The binder covers a surface of a phosphotransferase from unclassified Candidatus Epulonipiscium that is made of an exposed strand edge, the loop leading into it and a neighbouring, leucine-rich helical patch. The sequence shown may be just one domain of this target. The binder is a 125-residue nanobody, numbered sequentially along its chain.

Target: METFMILLPSMQDVQKFVNNISKINSDCDLICKRYIVDAKSLLGILSLDMSSPLELRIYSYDEDMKELIKEFLVE

Starting binder: QVQLVETGGGLVQTGGSLRLSCKASGRTSGIAVYGWFRQAPGKERDFVAKINVADGATTYADSVKGRFTISRDNASNMVYLLMNNLKPEDTAVYYCAALVKYPVGPDIYRLYPYWGQGTQVTVSS

Backbone model:
């Protein structure tokens, strides 16, 4: 399992993120404070406070997957 | 388990108006968010509008802002989408959605989406 911090500041970024994360062959969660959602669920993501960085968990991480999430990483 | 049933779809002329309704039933006390999505033929399901149950805050897709209004009746567990100034590009199957809170630890919740069956809206030119 690998954990990343990401930022999704716009609806366009959310849509692009969902498209990219859906290509990842792993369960993926986004966590913000007390809430956990499926990272592949557009409705779930839109329920989170997207003004702050979000914790992304990729449970079966492979190094090739980093290219799909790299543009959303904080720093 | 939550069930969502949409009604109010149909055929309408460009410039017309339509109101969609969504009835939530089952374990509705845990619903945190209601949303409307739409899917045109050959396209992905797109976000239209959402409303937060706790504070009534609304969010709209740019393509519908100023034309569509999401609202909610707390007493009846009804959610509405009022669609004004309809355009042919609004033609789609419209889906009601809800996010339900499920506890998974002390003050920790997983949010699960539930979807209705969809209702067809067709805007003729």
């Amino acid at each position: 399992m690998e954990t990343f911090m990401i930022l999704l500041p716009s609806m366009q970024d959310v849509q692009k993120f969902v498209n990219n994360i859906s290509k990842i062959n792993s369960d993926c969660d986004l966590i913000c404070k007390r809430y956990i959602v499926d990272a592949k669920s557009l409705l779930g993501i839109l329920s989170l406070d997207m003004s702050s960085p979000l914790e992304l968990r990729i449970y079966s991480y492979d190094e090739d997957m980093k290219e799909l999430i790299k543009e959303f990483l904080v720093e | 388990q939550v069930q969502l049933v949409e009604t109010g779809g149909g055929l309408v002329q460009t410039g017309g108006s339509l109101r969609l309704s969504c009835k939530a039933s089952g374990r509705t006390s845990g619903i945190a968010v209601y949303g409307w999505f739409r899917q045109a033929p050959g396209k992905e399901r797109d976000f239209v509008a959402k409303i937060n149950v706790a504070d009534g805050a609304t969010t709209y897709a740019d393509s519908v802002k100023g034309r569509f209004t999401i609202s909610r009746d707390n007493a009846s567990n009804m959610v509405y989408l009022l669609m004004n100034n309809l355009k042919p590009e609004d033609t789609a199957v419209y889906y009601c959605a809800a996010l339900v809170k499920y506890p998974v630890g002390p003050d920790i919740y997983r949010l699960y989406p539930y979807w209705g069956q969809g209702t067809q809206v067709t805007v003729s030119s």

At the start, the binder's CDR3 loop runs along the target strand. Binder Y109 and L111 form backbone hydrogen bonds with it, while D107 and R110 make salt bridges to target R34 and D29. Binder F37, F47, K50 and L99 meet the helical patch around target L43 and L46.

Every structure and change in binding here comes from computation, not measurement. Each design is compared with the baseline, the best design so far, and its swaps are kept only if it is predicted to bind better. All swaps are in the binder.

## Design 1

Gain, loss or no change from I108A and P113L?

Prediction: No real change. A108 only grazes target R34, which isoleucine packed against, while L113 settles against target L43. Binder K50 also reaches that leucine, and L111 loses contact with target Y35. These small gains and losses may cancel.

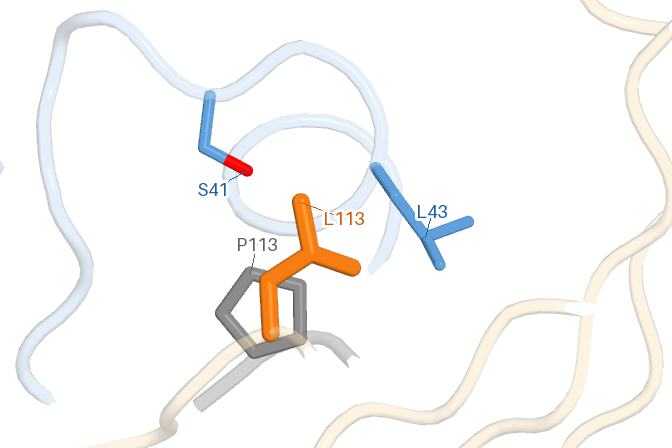
P113L near target S41 and L43, with the old side chain gray, the new one orange and target residues blue. Here and below, any dashes link polar atoms that lie close in one sampled model; some don't hold up in repeat predictions, and the text doesn't count them.

## Design 2

Could K50P, L99A, Y109K and L111F give the binder a tighter hold on the target?

Prediction: No, a far looser hold, with no reliable pose. The old side chains touched both the helix, at target L43, G44 and L46, and the strand. Disturbing both regions may be too much, but no single swap can be blamed.

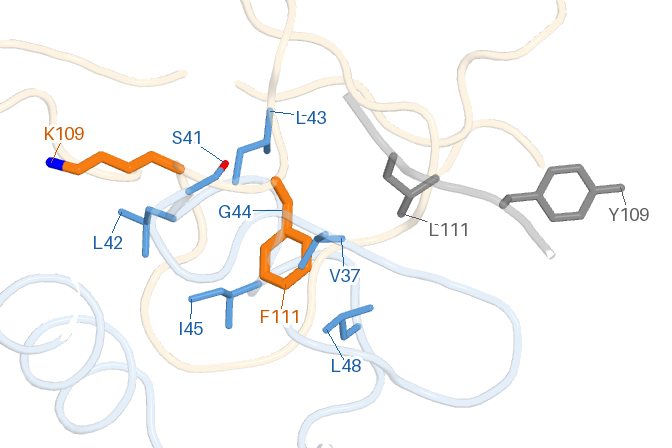
L111F and Y109K laid onto the baseline pose, near target V37, L42 and L43.

## Design 3

How do L99D and R110G alter the interaction between binder and target?

Prediction: It is greatly diminished, and the binder's placement is uncertain. Aspartate puts a charge where leucine covered target L43 and G44. Glycine has no side chain to pair with target D29 or lie against I36. Either could be costly.

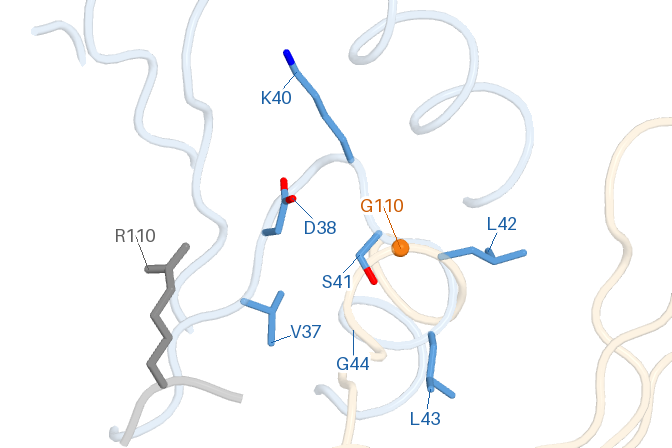
R110G laid onto the baseline pose, near target V37, D38 and S41.

## Design 4

Claim: D107T, Y109H, R110F and L111V make a better binder than the baseline. Agree or disagree?

Prediction: Disagree; it binds far worse, and no dependable pose emerges. The swaps remove the charges that paired with target R34 and D29 and shrink the side chains flanking Y35, which plausibly undermines the hold on the strand.

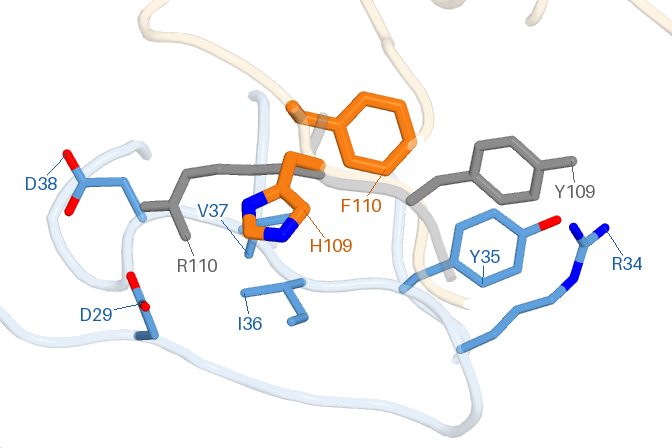
R110F and Y109H with target D29, R34, Y35 and I36.

## Design 5

Gain, loss or no change from Y109F and L111S?

Prediction: Loss. The backbone hydrogen bonds survive, but F109 no longer packs against target R34, and small, polar S111 gives up leucine's contacts with target Y35 and V37. Binder V33 gains contact with target S47. Backbone pairing apparently needs support from the side chains.

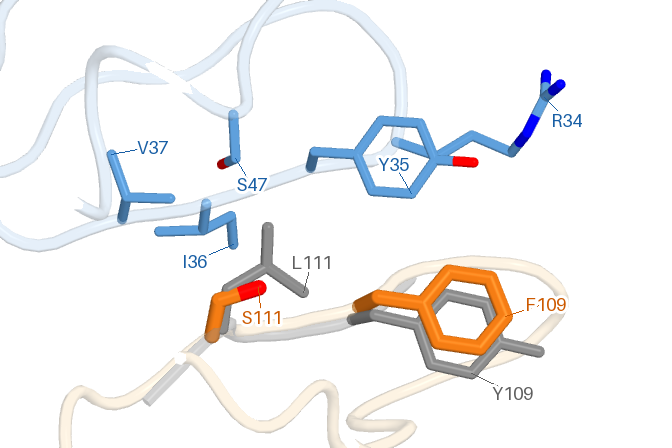
Y109F and L111S with target R34, Y35, I36 and V37.

## Design 6

Could A97G, A98T, L99A and L111F tighten the binder's hold?

Prediction: No, the hold is much looser and the pose unresolved. The two original alanines only brushed target L43, whereas L99 and L111 were nestled against helix and strand. L99A and L111F also appeared in design 2, which casts suspicion on them without separating their effects.

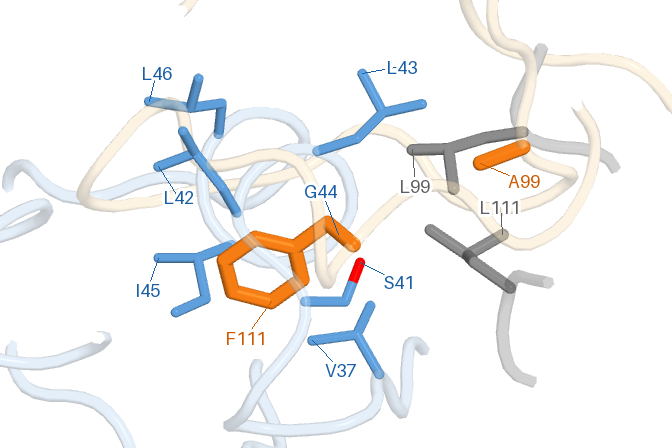
L111F and L99A laid onto the baseline pose, near target V37, L43 and G44.

## Design 7

How do V33T, K101A, I108T and P113E alter the interaction?

Prediction: It is diminished, and the binder sits differently. A101 now meets target I36, but T33, T108 and E113 make no lasting contact, so the packing of position 108 against target R34 disappears. The shifted pose makes individual swaps hard to judge.

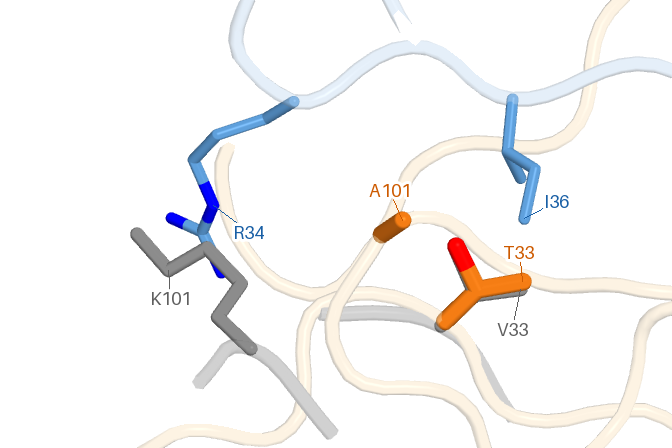
K101A and V33T with target R34 and I36, the old binder laid onto the new pose.

## Design 8

Claim: K50F, A98Y, R110V and L111F improve on the baseline. Agree or disagree?

Prediction: Disagree; it binds far worse, without a trustworthy pose. Valine cannot keep arginine's salt bridge to target D29. The three new aromatic rings might also crowd positions that faced target L46, L43 and V37.

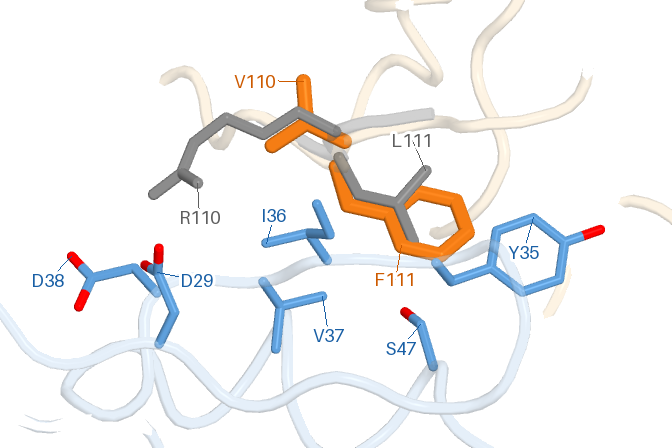
L111F and R110V with target D29, Y35, I36 and V37.

## Design 9

Gain, loss or no change from D107Y and P113S?

Prediction: Essentially no change. Y107 loses the salt bridge to target R34 and scarcely reaches it, while S113 adds a hydrogen bond to target S41 that proline could not make. Either the effects balance or neither matters much.

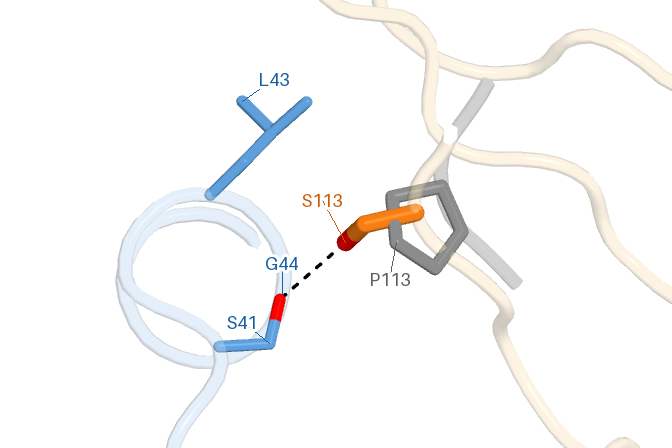
P113S with target S41, L43 and G44.

## Design 10

Could K50F and P113E give the binder a tighter hold?

Prediction: Yes, a tighter hold. F50 gives up lysine's hydrogen bond to the backbone of target L46 but still packs against that residue, and an uncharged ring probably suits this greasy patch. E113 hydrogen-bonds to target S41. Both swaps appeared earlier in losing combinations, so their company matters. This design becomes the baseline.

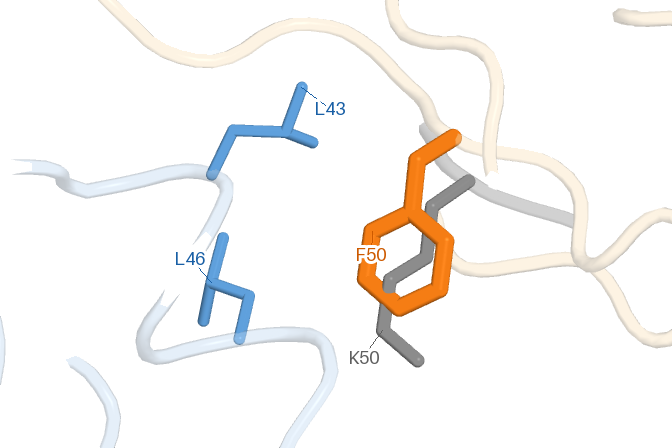
K50F with target L43 and L46.

## Design 11

How do A32N, V33N, A54E and I108R alter the interaction?

Prediction: It is enhanced. R108 keeps the contact with target R34 and extends to I36, perhaps thanks to its longer side chain. Binder F50 now also lies against target S47. N32, N33 and E54 touch the target only lightly. No swap earns the credit alone, and all four join the baseline.

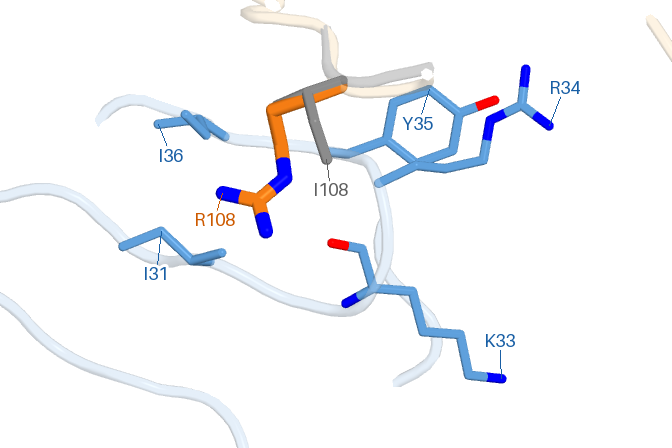
I108R with target K33, R34, Y35 and I36.

## Design 12

Claim: D55S and K101A make a better binder than the baseline. Agree or disagree?

Prediction: Agree, it binds better. Neither new residue has a steady contact, and the old lysine only skimmed target Y35. Elsewhere, binder N33 closes in on target S47 and binder F37 loses contact with target L42. These contacts do not clearly explain the gain. Both swaps are carried forward.

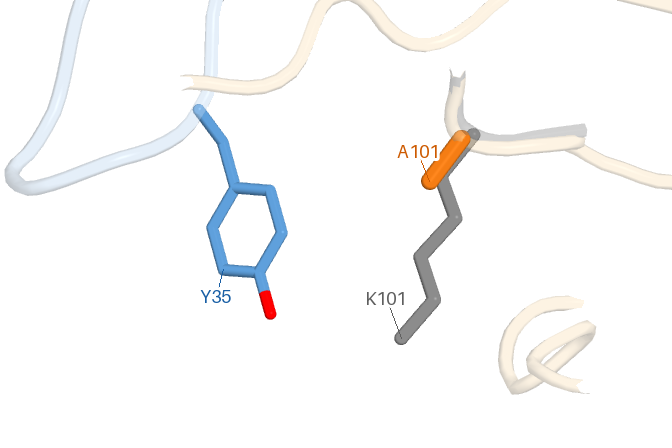
K101A with target Y35.

## Design 13

Gain, loss or no change from N33L, T59L, R110N and E113L?

Prediction: A large loss, with the pose in doubt. Neutral N110 cannot form the salt bridge to target D29, and L113 cannot keep the hydrogen bond to target S41. The residues facing target S47 and M11 change too, so the cause remains open.

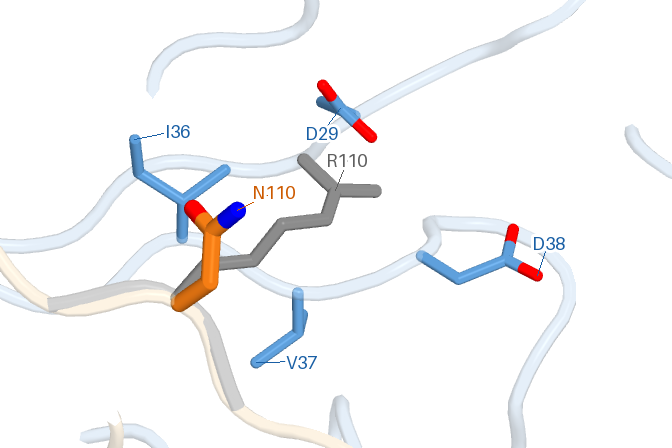
R110N with target D29, I36, V37 and D38.

## Design 14

Could Y34S and R110K tighten the binder's hold?

Prediction: No, a looser hold. K110 stays against target I36 but misses the salt bridge to D29, suggesting that arginine's reach and forked tip matter as well as its charge. Binder S34, like the tyrosine, hardly meets target L43, though shrinking it could also contribute. Binder N33 trades packing for a hydrogen bond at target S47.

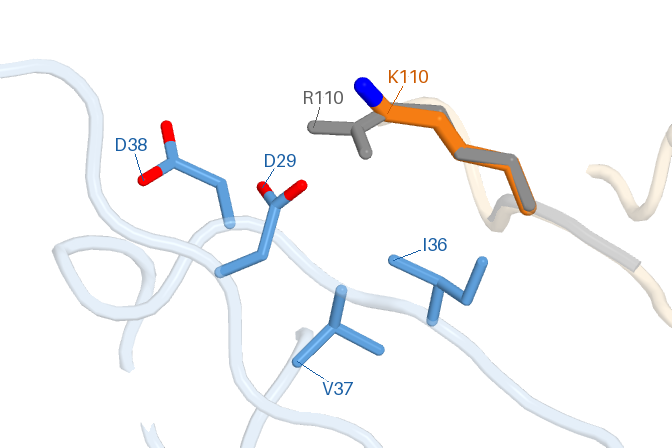
R110K with target D29, I36, V37 and D38.

## Design 15

How do N33V and E113D alter the interaction?

Prediction: It is diminished. Aspartate, one carbon shorter than glutamate, loses the hydrogen bond to target S41. V33 makes only glancing contact with target S47, and binder F50 loses its packing there too. Binder F37 regains target L42, apparently too little to compensate.

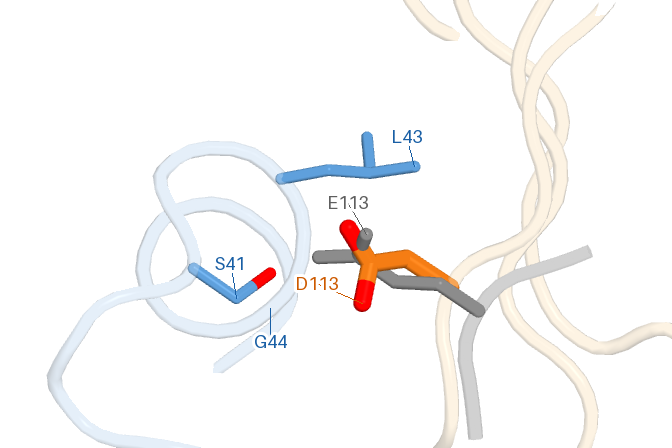
E113D with target S41, L43 and G44.

## Design 16

Claim: Y109S and R110I improve on the baseline. Agree or disagree?

Prediction: Disagree; it binds far worse. S109 keeps its backbone bonds and contact with target Y35 but no longer covers R34. I110 still touches target I36 but cannot pair with D29, and binder D107 loses its salt bridge to target R34. New hydrogen bonds from binder N32 to target Y35 and from R108 to the backbone of target K33 do not appear to make up for this.

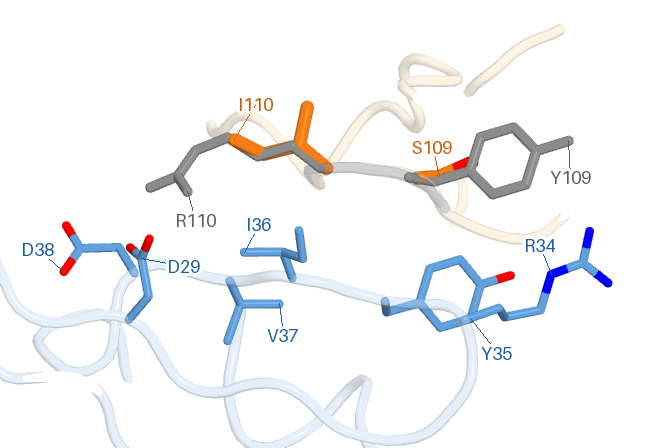
Y109S and R110I with target D29, R34, Y35 and I36.

## Design 17

Gain, loss or no change from Y109I and E113L?

Prediction: No appreciable change. I109 preserves tyrosine's backbone bonds and its packing against target R34 and Y35, so a ring seems unnecessary. L113 exchanges the hydrogen bond to target S41 for contact with L43. Binder T59 also gains contact with target M11, and R108 bonds to the backbone of target K33. The baseline stands.

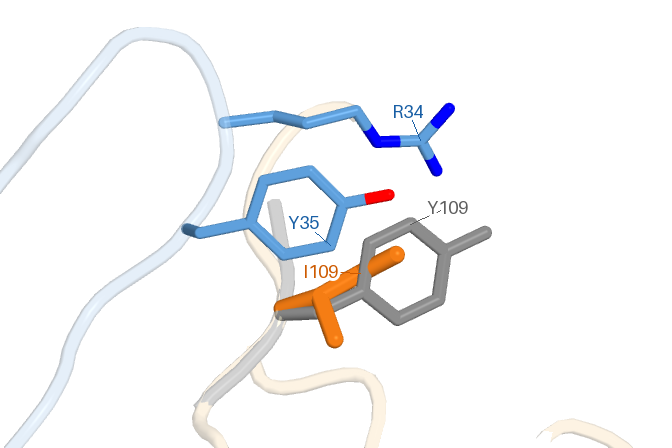
Y109I with target R34 and Y35.

## What the target wants

The best design overall is design 12, carrying A32N, V33N, K50F, A54E, D55S, K101A, I108R and P113E. It is predicted to bind far better than the starting binder, with a confidently modelled interface.

Final binder: QVQLVETGGGLVQTGGSLRLSCKASGRTSGINNYGWFRQAPGKERDFVAFINVESGATTYADSVKGRFTISRDNASNMVYLLMNNLKPEDTAVYYCAALVAYPVGPDRYRLYEYWGQGTQVTVSS

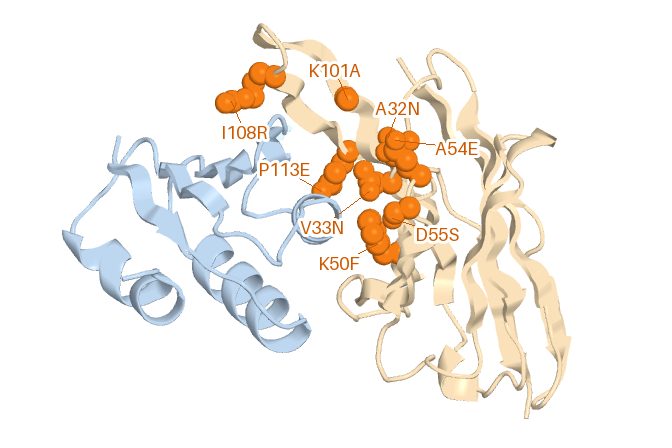
The final complex, with the target pale blue, the binder pale orange and side chains that differ from the start as orange spheres.

Along the strand, the predictions favor keeping CDR3 backbone-paired with target R34 and I36. Binder position 109 suits a side chain that covers both R34 and Y35, as tyrosine and isoleucine do. Position 110 favors arginine, bridging to target D29, and 111 favors leucine against target Y35 and V37. R108 belongs to an improving combination despite lying near the like-charged target R57, while the salt bridge from binder D107 appears negotiable.

On the helix, the predictions favor hydrophobic cover from binder F37, F47, F50 and L99 over target M11, L42, L43, G44 and L46, with binder N33 beside target S47. Position 113 seems to accept either a hydrogen bond to target S41 or packing against L43, and the design with aspartate there, which makes neither, fares worse.

Above all, the predictions argue against replacing binder L99, R110 or L111. Every design that does so loses ground, although none tests one of these swaps alone.